Designing a nanobody against a bacterial four-helix bundle

The target is a bacterial four-helix bundle protein, and the nanobody covers a surface formed by neighboring helices and the stretch near its N-terminus. Hydrophobic side chains occupy the middle of this surface, with charged and polar ones around the edge.

Target sequence: MKRQSDENNPVLTKSYDFALKIIEVYKILSDNKEYVLSKQVLRSGTSIGANVEEGIGGHTLRDFAAKFSIAYKEARESKYWLRLLRDSNYLKPEIANTRINDCEELIRLIGAILRTTKQKIADEEKKKNTKNTE

Starting nanobody: QVQLAESGGGLVQAGGSLRLSCAASGRTDGILEMGWFRQAPGKERDFVAGIDVIGGSTYYADSVKGRFTITRDNYKNTLYLQMDSLKPEDTAVYYCKGSVFDADTIRFYSVWGQGTLVTVSS

The two are predicted to dock like this:
């Protein structure tokens, strides 16, 4: 986390680091012969960063918002799986709680970016509606 | 635009303390993350400590853990670095950095202050 944010976009850095941590969780669970929930958390946890990348690569504010909305939902889903894995004793609380905290950071960060983005979209819609009422 | 201004540097003896300040001004509502970096003469600029503005999580380089504390006053938009148990190795120019999202241009960018010199004498 330390030097990784020097030149990089923080949502790119944090979502990529989270994906690496989720792969570690997947390996732990696979070593303990858990093959079902581990795949679920692997998919959702690695999809956060993938959707962030697609959003940044897009051309419009609406495309950016759509991809970040998906990333937000994947982060919430990942938190759900991690809580299940912790509370079912598949994953030690020390590991699970750290990953849950990381996931909550992503939820807050992506949520803040989305709030700003959606406000900008709403402002652009007001400009269109004002022209129509002349 | 976001502007950052550091203050609080100076000369201090080993074992002493300093508090650095970084005032953020301008369009600060887009700031996502802030941090402190340092650059000793002839060396690369190194991460020291960071804080997530939205969530408040803090991060530290291994070399400063337990000695330095990063905090932020949300009301004043001011970042602090409390530096305790200072060592000659901590001598550097300290820079404040902000990571910003601008929805108008859909851009992520960094902003840096001009730096403040900290000298720790033995």
């Amino acid at each position: 986390m330390k030097r990784q944010s020097d030149e990089n976009n923080p949502v790119l850095t944090k979502s990529y680091d989270f994906a690496l941590k989720i792969i570690e969780v997947y390996k732990i669970l696979s070593d303990n012969k858990e093959y079902v929930l581990s795949k679920q958390v692997l998919r959702s946890g690695t999809s956060i960063g993938a959707n962030v990348e697609e959003g940044i690569g897009g051309h419009t504010l609406r495309d950016f918002a759509a991809k970040f909305s998906i990333a937000y939902k994947e982060a919430r889903e990942s938190k759900y799986w991690l809580r299940l894995l912790r509370d079912s004793n598949y994953l030690k609380p020390e590991i699970a709680n750290t990953r849950i905290n990381d996931c909550e950071e992503l939820i807050r960060l992506i949520g803040a970016i989305l709030r700003t983005t959606k406000q900008k979209i709403a402002d652009e819609e007001k400009k269109k509606n004002t022209k129509n009422t002349e | 635009q976001v502007q950052l201004a550091e203050s609080g540097g100076g000369l201090v003896q080993a074992g002493g303390s300093l508090r650095l300040s970084c005032a953020a001004s301008g369009r600060t509502d887009g700031i996502l993350e802030m941090g402190w970096f340092r650059q000793a003469p002839g060396k690369e600029r190194d991460f020291v400590a960071g804080i997530d503005v939205i969530g408040g999580s803090t991060y530290y380089a291994d070399s400063v853990k337990g000695r330095f504390t990063i905090t932020r006053d949300n009301y004043k938009n001011t970042l602090y670095l409390q530096m305790d148990s200072l060592k000659p190795e901590d001598t550097a120019v300290y820079y404040c950095k902000g990571s910003v999202f601008d929805a108008d241009t859909i851009r992520f960018y960094s902003v840096w202050g001009q730096g403040t010199l900290v000298t720790v004498s033995s």

Residues are numbered sequentially along each chain, not by an antibody scheme. Every structure and outcome here is a computed view of the interface, and none is a laboratory measurement. Each trial makes a mutation in the nanobody and compares it with the reference, the best design up to that point.

Trial 1. What happens when F101I replaces an aromatic ring in CDR3 with a branched aliphatic side chain?

Result: Predicted binding is far weaker, and the starting design remains the reference. The binder's F101 lies against target F64, I113 and T116, whereas the isoleucine variant cannot be placed on the target with confidence. Both residues are hydrophobic, so the ring's size and flat shape probably matter.

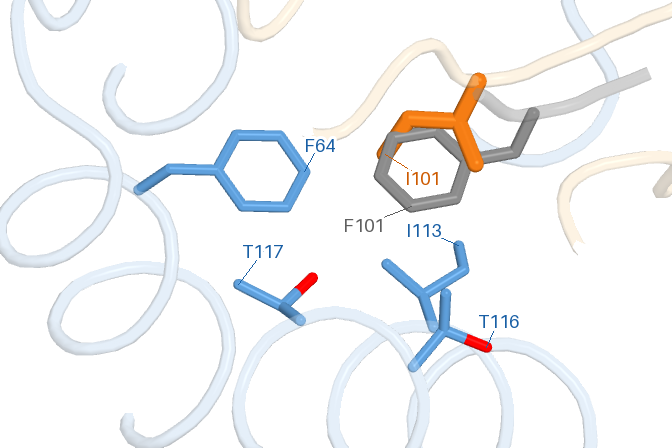
F101I near target F64, I113, T116 and T117, with the old side chain in gray, the new one in orange and target residues in blue. In every panel, a dashed line is a polar contact in that particular model; the description keeps to bonds found in a majority of the models.

Trial 2. How does L32M, in CDR1, compare with the reference?

Result: It comes out behind in the prediction and is dropped. Leucine touches target P10, L109 and I113, and methionine keeps L109 and I113 but loses P10. The hydrogen bond from binder S57 to target E105 also disappears. A branched side chain may fill this broad hydrophobic spot better than a slender, flexible one.

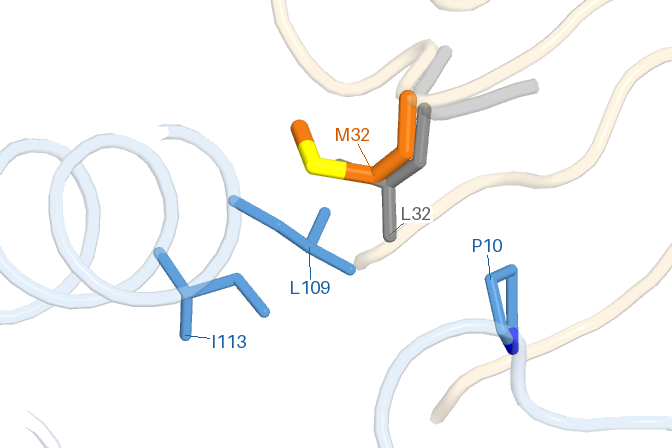
L32M beside target P10, L109 and I113.

Trial 3. What does I106H do in CDR3?

Result: The mutation is computed to be unfavorable, so isoleucine stays. It rests against target L61 and F64, and with histidine the prediction settles on no reliable arrangement of the complex. A polar ring is plausibly a poor partner for these oily side chains, though there are no new contacts to test that idea against.

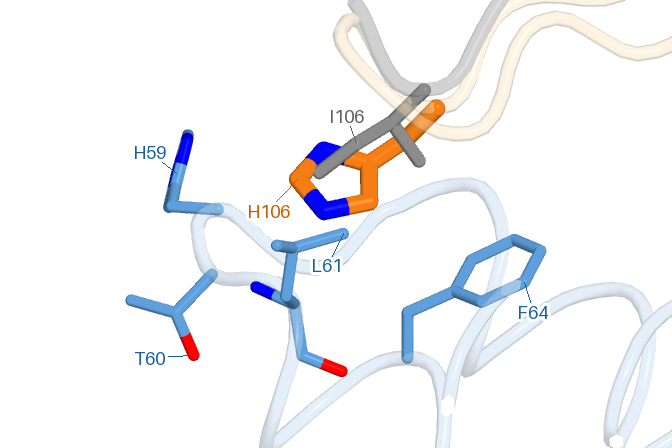
I106H with target H59, T60, L61 and F64.

Trial 4. What is the effect of adding a methyl group in CDR3 through S99T?

Result: Predicted binding is essentially unchanged, and the reference stands. Serine and threonine both meet target P10. There seems to be room for the methyl group, but it finds no new partner.

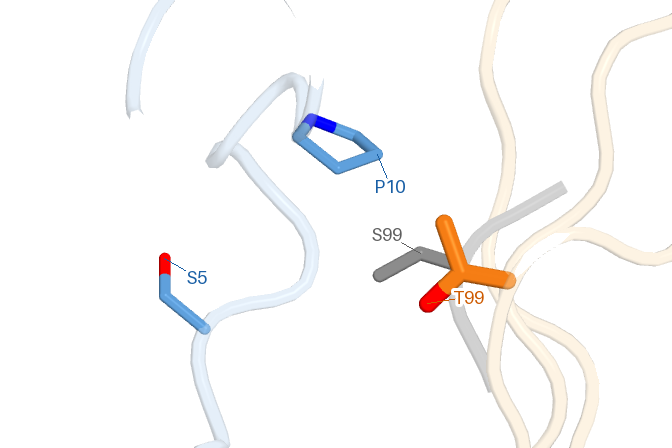
S99T near target S5 and P10.

Trial 5. How does the design respond to A103P, which puts a proline into CDR3?

Result: The two designs are about level in the prediction, and alanine is retained. Alanine touches target T116, and proline reaches K120 as well. The loop apparently accepts the ring, but the added contact brings no clear benefit.

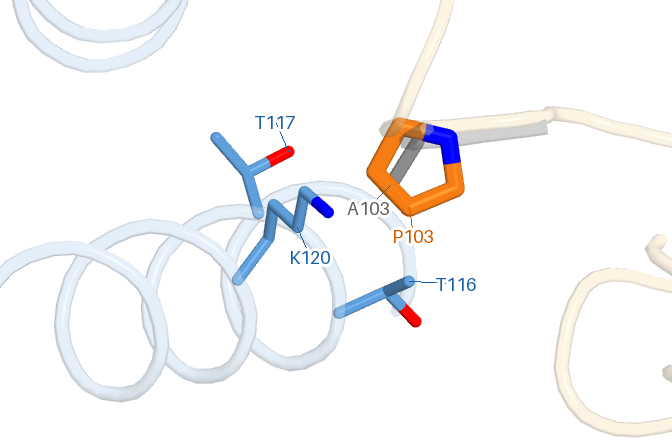
A103P alongside target T116, T117 and K120.

Trial 6. What follows from I54P, which puts a proline into CDR2?

Result: Predicted binding is stronger, and I54P becomes the reference. Both side chains lie against target R108 and A112, so the contacts do not explain the gain. Proline restricts the backbone and may hold the loop in a shape that suits this helix.

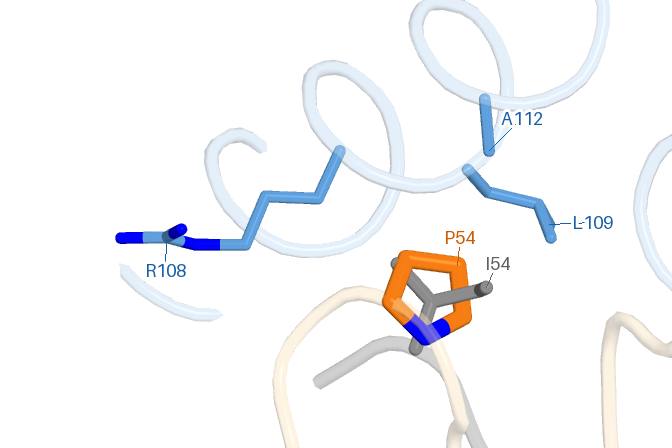
I54P facing target R108, L109 and A112.

Trial 7. How does K97L, which removes a positive charge at the base of CDR3, fare?

Result: It falls behind in the prediction and is not kept. The binder's K97 donates hydrogen bonds to the backbone of target S5 and D6 in the starting design, but has no consistent partner in the current reference. Leucine only grazes target N8. No lost contact accounts for the setback, although lysine may be better suited to this polar neighborhood.

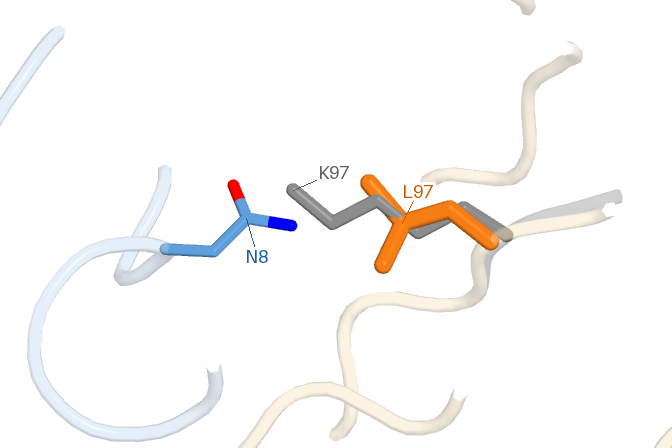
K97L near target N8.

Trial 8. What comes of S57T, a swap between hydroxyl-bearing residues in CDR2?

Result: The computed effect is neutral, so serine remains. It sits against target E105 and forms a hydrogen bond with it, while threonine merely brushes target R108. That bond appears to contribute little on its own.

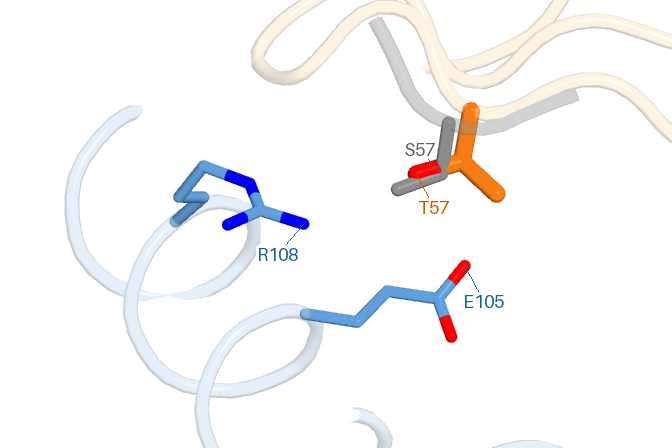
S57T with target E105 and R108.

Trial 9. What happens when R107N exchanges a charged CDR3 residue for a neutral amide?

Result: Predicted binding stays about the same, and the mutation is left out. Neither side chain holds a lasting contact with the target. Elsewhere, binder K97 and S110 gain hydrogen bonds to the backbone of target E7, while binder F108 loses touch with target I56. These shifts may offset each other.

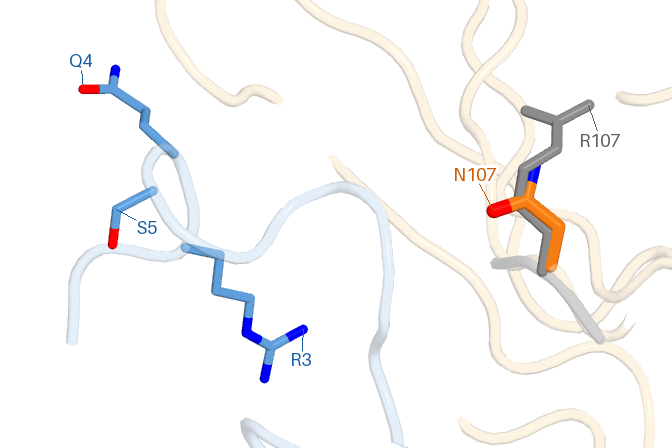
R107N near target R3, Q4 and S5.

Trial 10. How does valine compare with the reference's proline in P54V?

Result: Valine is computed to be unfavorable, and proline is kept. Target R108 and A112 remain the partners. The variant even gains a salt bridge from binder E33 to target R3 and a hydrogen bond from binder S110 to the backbone of target E7, so the contacts do not explain the decline. Proline now leads both isoleucine and valine in the predictions, which suggests that backbone shape is what counts here.

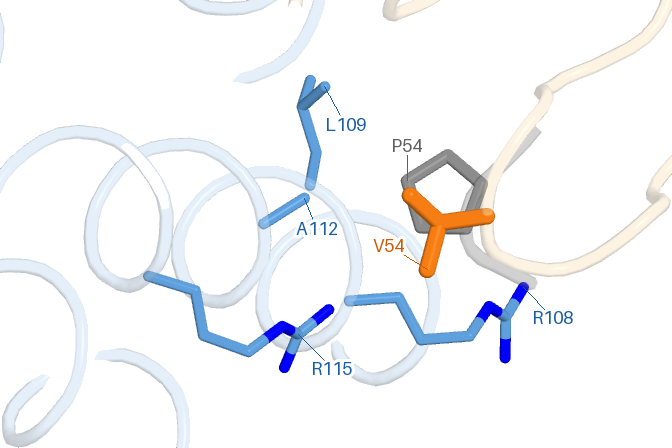
P54V against target R108, L109, A112 and R115.

Trial 11. What does a longer side chain in CDR3, introduced by A103M, do?

Result: Predicted binding weakens, and the reference is unchanged. Alanine by now touches both target T116 and K120, and methionine meets the same residues. The contacts give no reason for the loss. Since compact proline is tolerated, a long, flexible side chain may pay a cost here without gaining any partner.

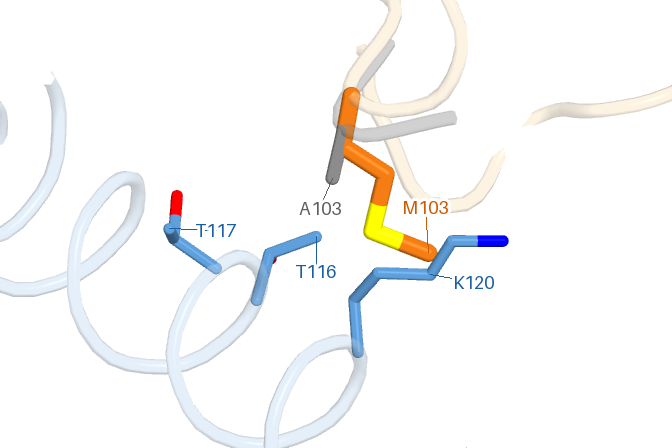
A103M beside target T116, T117 and K120.

Trial 12. How does S57N, which trades a CDR2 hydroxyl for an amide, perform?

Result: The prediction shows no real difference, and serine stays. Asparagine gives up the hydrogen bond to target E105 and makes only glancing contact with E105 and R108. Like threonine, it suggests that this position accepts several small polar residues.

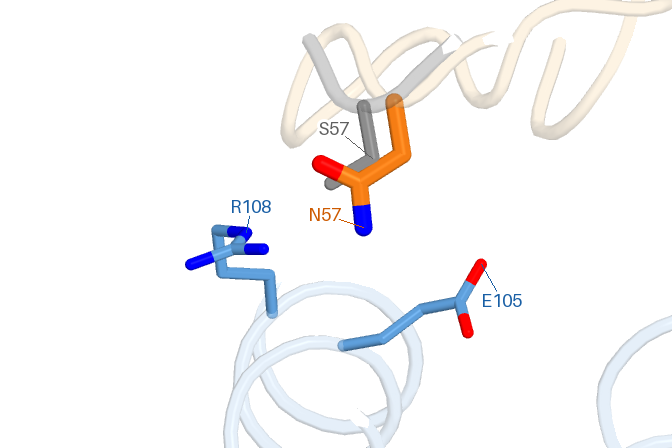
S57N near target E105 and R108.

Trial 13. What is the effect of D52I, which turns an acidic CDR2 residue into a hydrophobic one?

Result: This design comes out ahead in the prediction and becomes the reference, carrying I54P + D52I. Aspartate forms a salt bridge with target K14, but also sits close to the like charge of target E105. Isoleucine nestles against K14, E105 and L109, and binder P54 now reaches L109 too. The salt bridge from binder E33 to K14 is lost along with the aspartate's. Relief of repulsion and better nonpolar contact probably outweigh those losses, though this trial cannot separate the two effects.

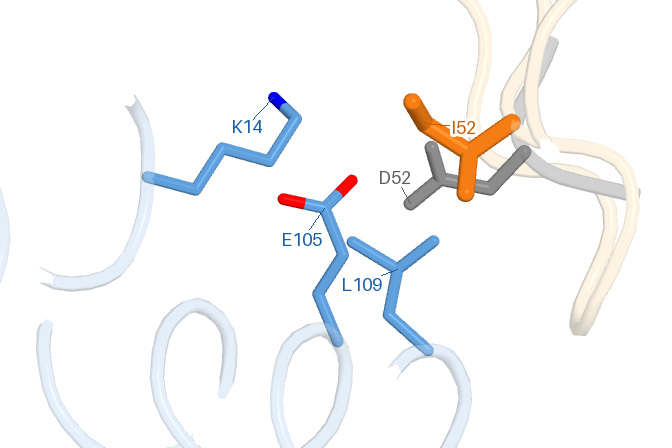
D52I among target K14, E105 and L109.

Trial 14. What happens when F108P replaces a CDR3 phenylalanine with proline?

Result: Predicted binding drops sharply, and phenylalanine is retained. Its ring spans target N9, V11, I56, F64 and I113, of which proline keeps only N9. Binder Y59 also loses its hydrogen bond to target E105. The likely cause is an emptied hydrophobic pocket, perhaps compounded by a distorted loop.

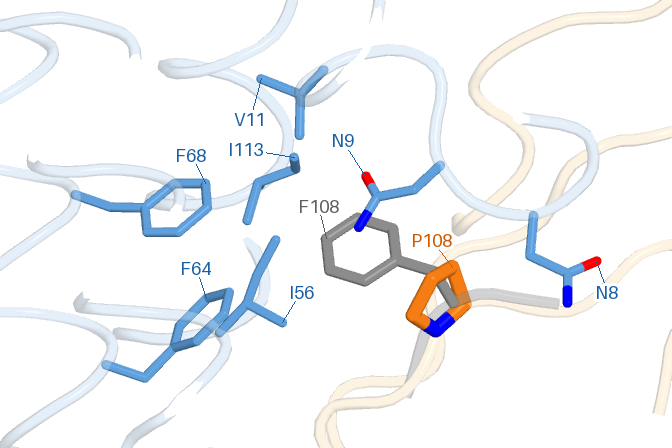
F108P with target N8, N9, V11, I56, F64, F68 and I113.

Trial 15. How does G55A, which adds a methyl group in CDR2, fare?

Result: It is computed to be favorable and joins I54P + D52I in the reference. Glycine scarcely reaches target R108, whereas alanine rests against both E105 and R108. Binder Y59 also settles against target K14. The methyl group probably fills a small gap beside the carbon stems of the charged side chains, and it may steady the loop as well.

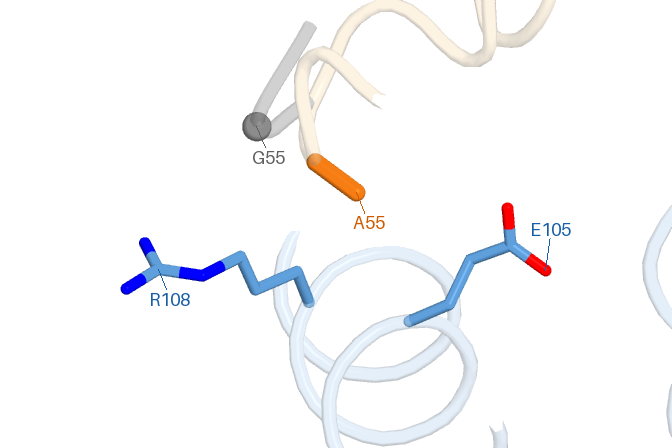
G55A facing target E105 and R108.

Trial 16. What does S110T do near the end of CDR3?

Result: It runs about even with the reference in the prediction and is not adopted. Either hydroxyl forms a hydrogen bond with target N8. Binder K97 loses the bond it makes in the reference to the backbone of target S5, at no apparent overall cost.

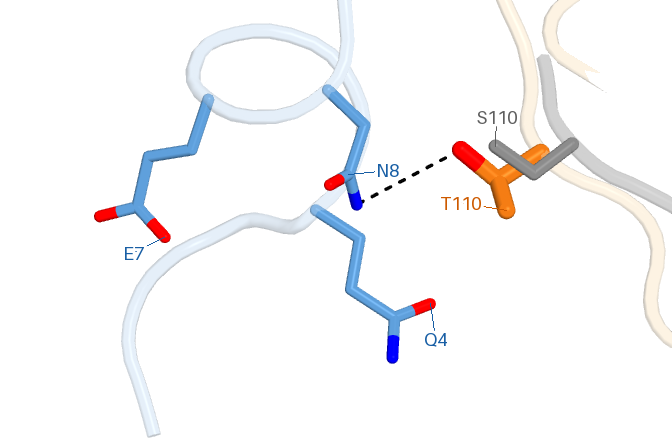
S110T near target Q4, E7 and N8.

The best design overall is I54P + D52I + G55A, with all its mutations in CDR2. Its interface is modelled with confidence, and its predicted binding is far stronger than that of the starting nanobody.

Final nanobody: QVQLAESGGGLVQAGGSLRLSCAASGRTDGILEMGWFRQAPGKERDFVAGIIVPAGSTYYADSVKGRFTITRDNYKNTLYLQMDSLKPEDTAVYYCKGSVFDADTIRFYSVWGQGTLVTVSS

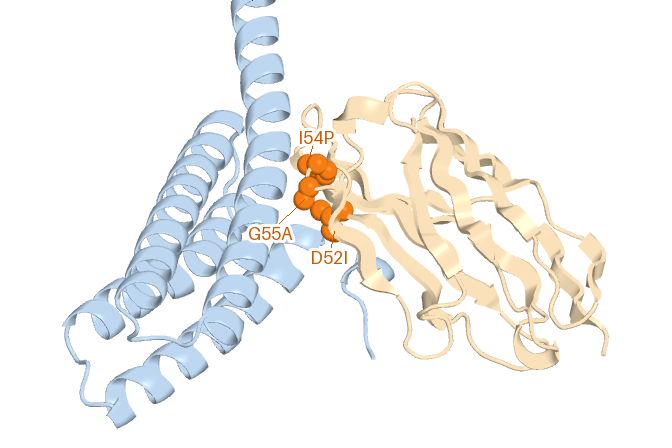
The whole final complex, with the target in pale blue, the binder in pale orange and the side chains that differ from the start as orange spheres.

The predictions favor a binder that covers the target's hydrophobic center with large nonpolar side chains. Binder F101 and F108 appear to carry the interface, with their rings sharing target F64 and I113. Binder I106 supports them at target L61 and F64, as does binder L32 at target P10, L109 and I113. The replacements to avoid are a smaller, nonaromatic residue at 101 or 108, histidine at 106 and methionine at 32.

Around target K14, E105, R108, L109 and A112, the predictions favor a snug, nonpolar CDR2: isoleucine at 52, proline at 54 and alanine at 55. An acid next to target E105 is disfavored even though it can pair with K14.

At the rim, the predictions favor a compact residue at binder position 103 and lysine over leucine at 97, while 57, 99, 107 and 110 tolerate the polar replacements tried. The final model also has binder Y59 hydrogen-bonded to target K14 and E105, and binder D104 paired with target K120, but no trial tests those side chains directly.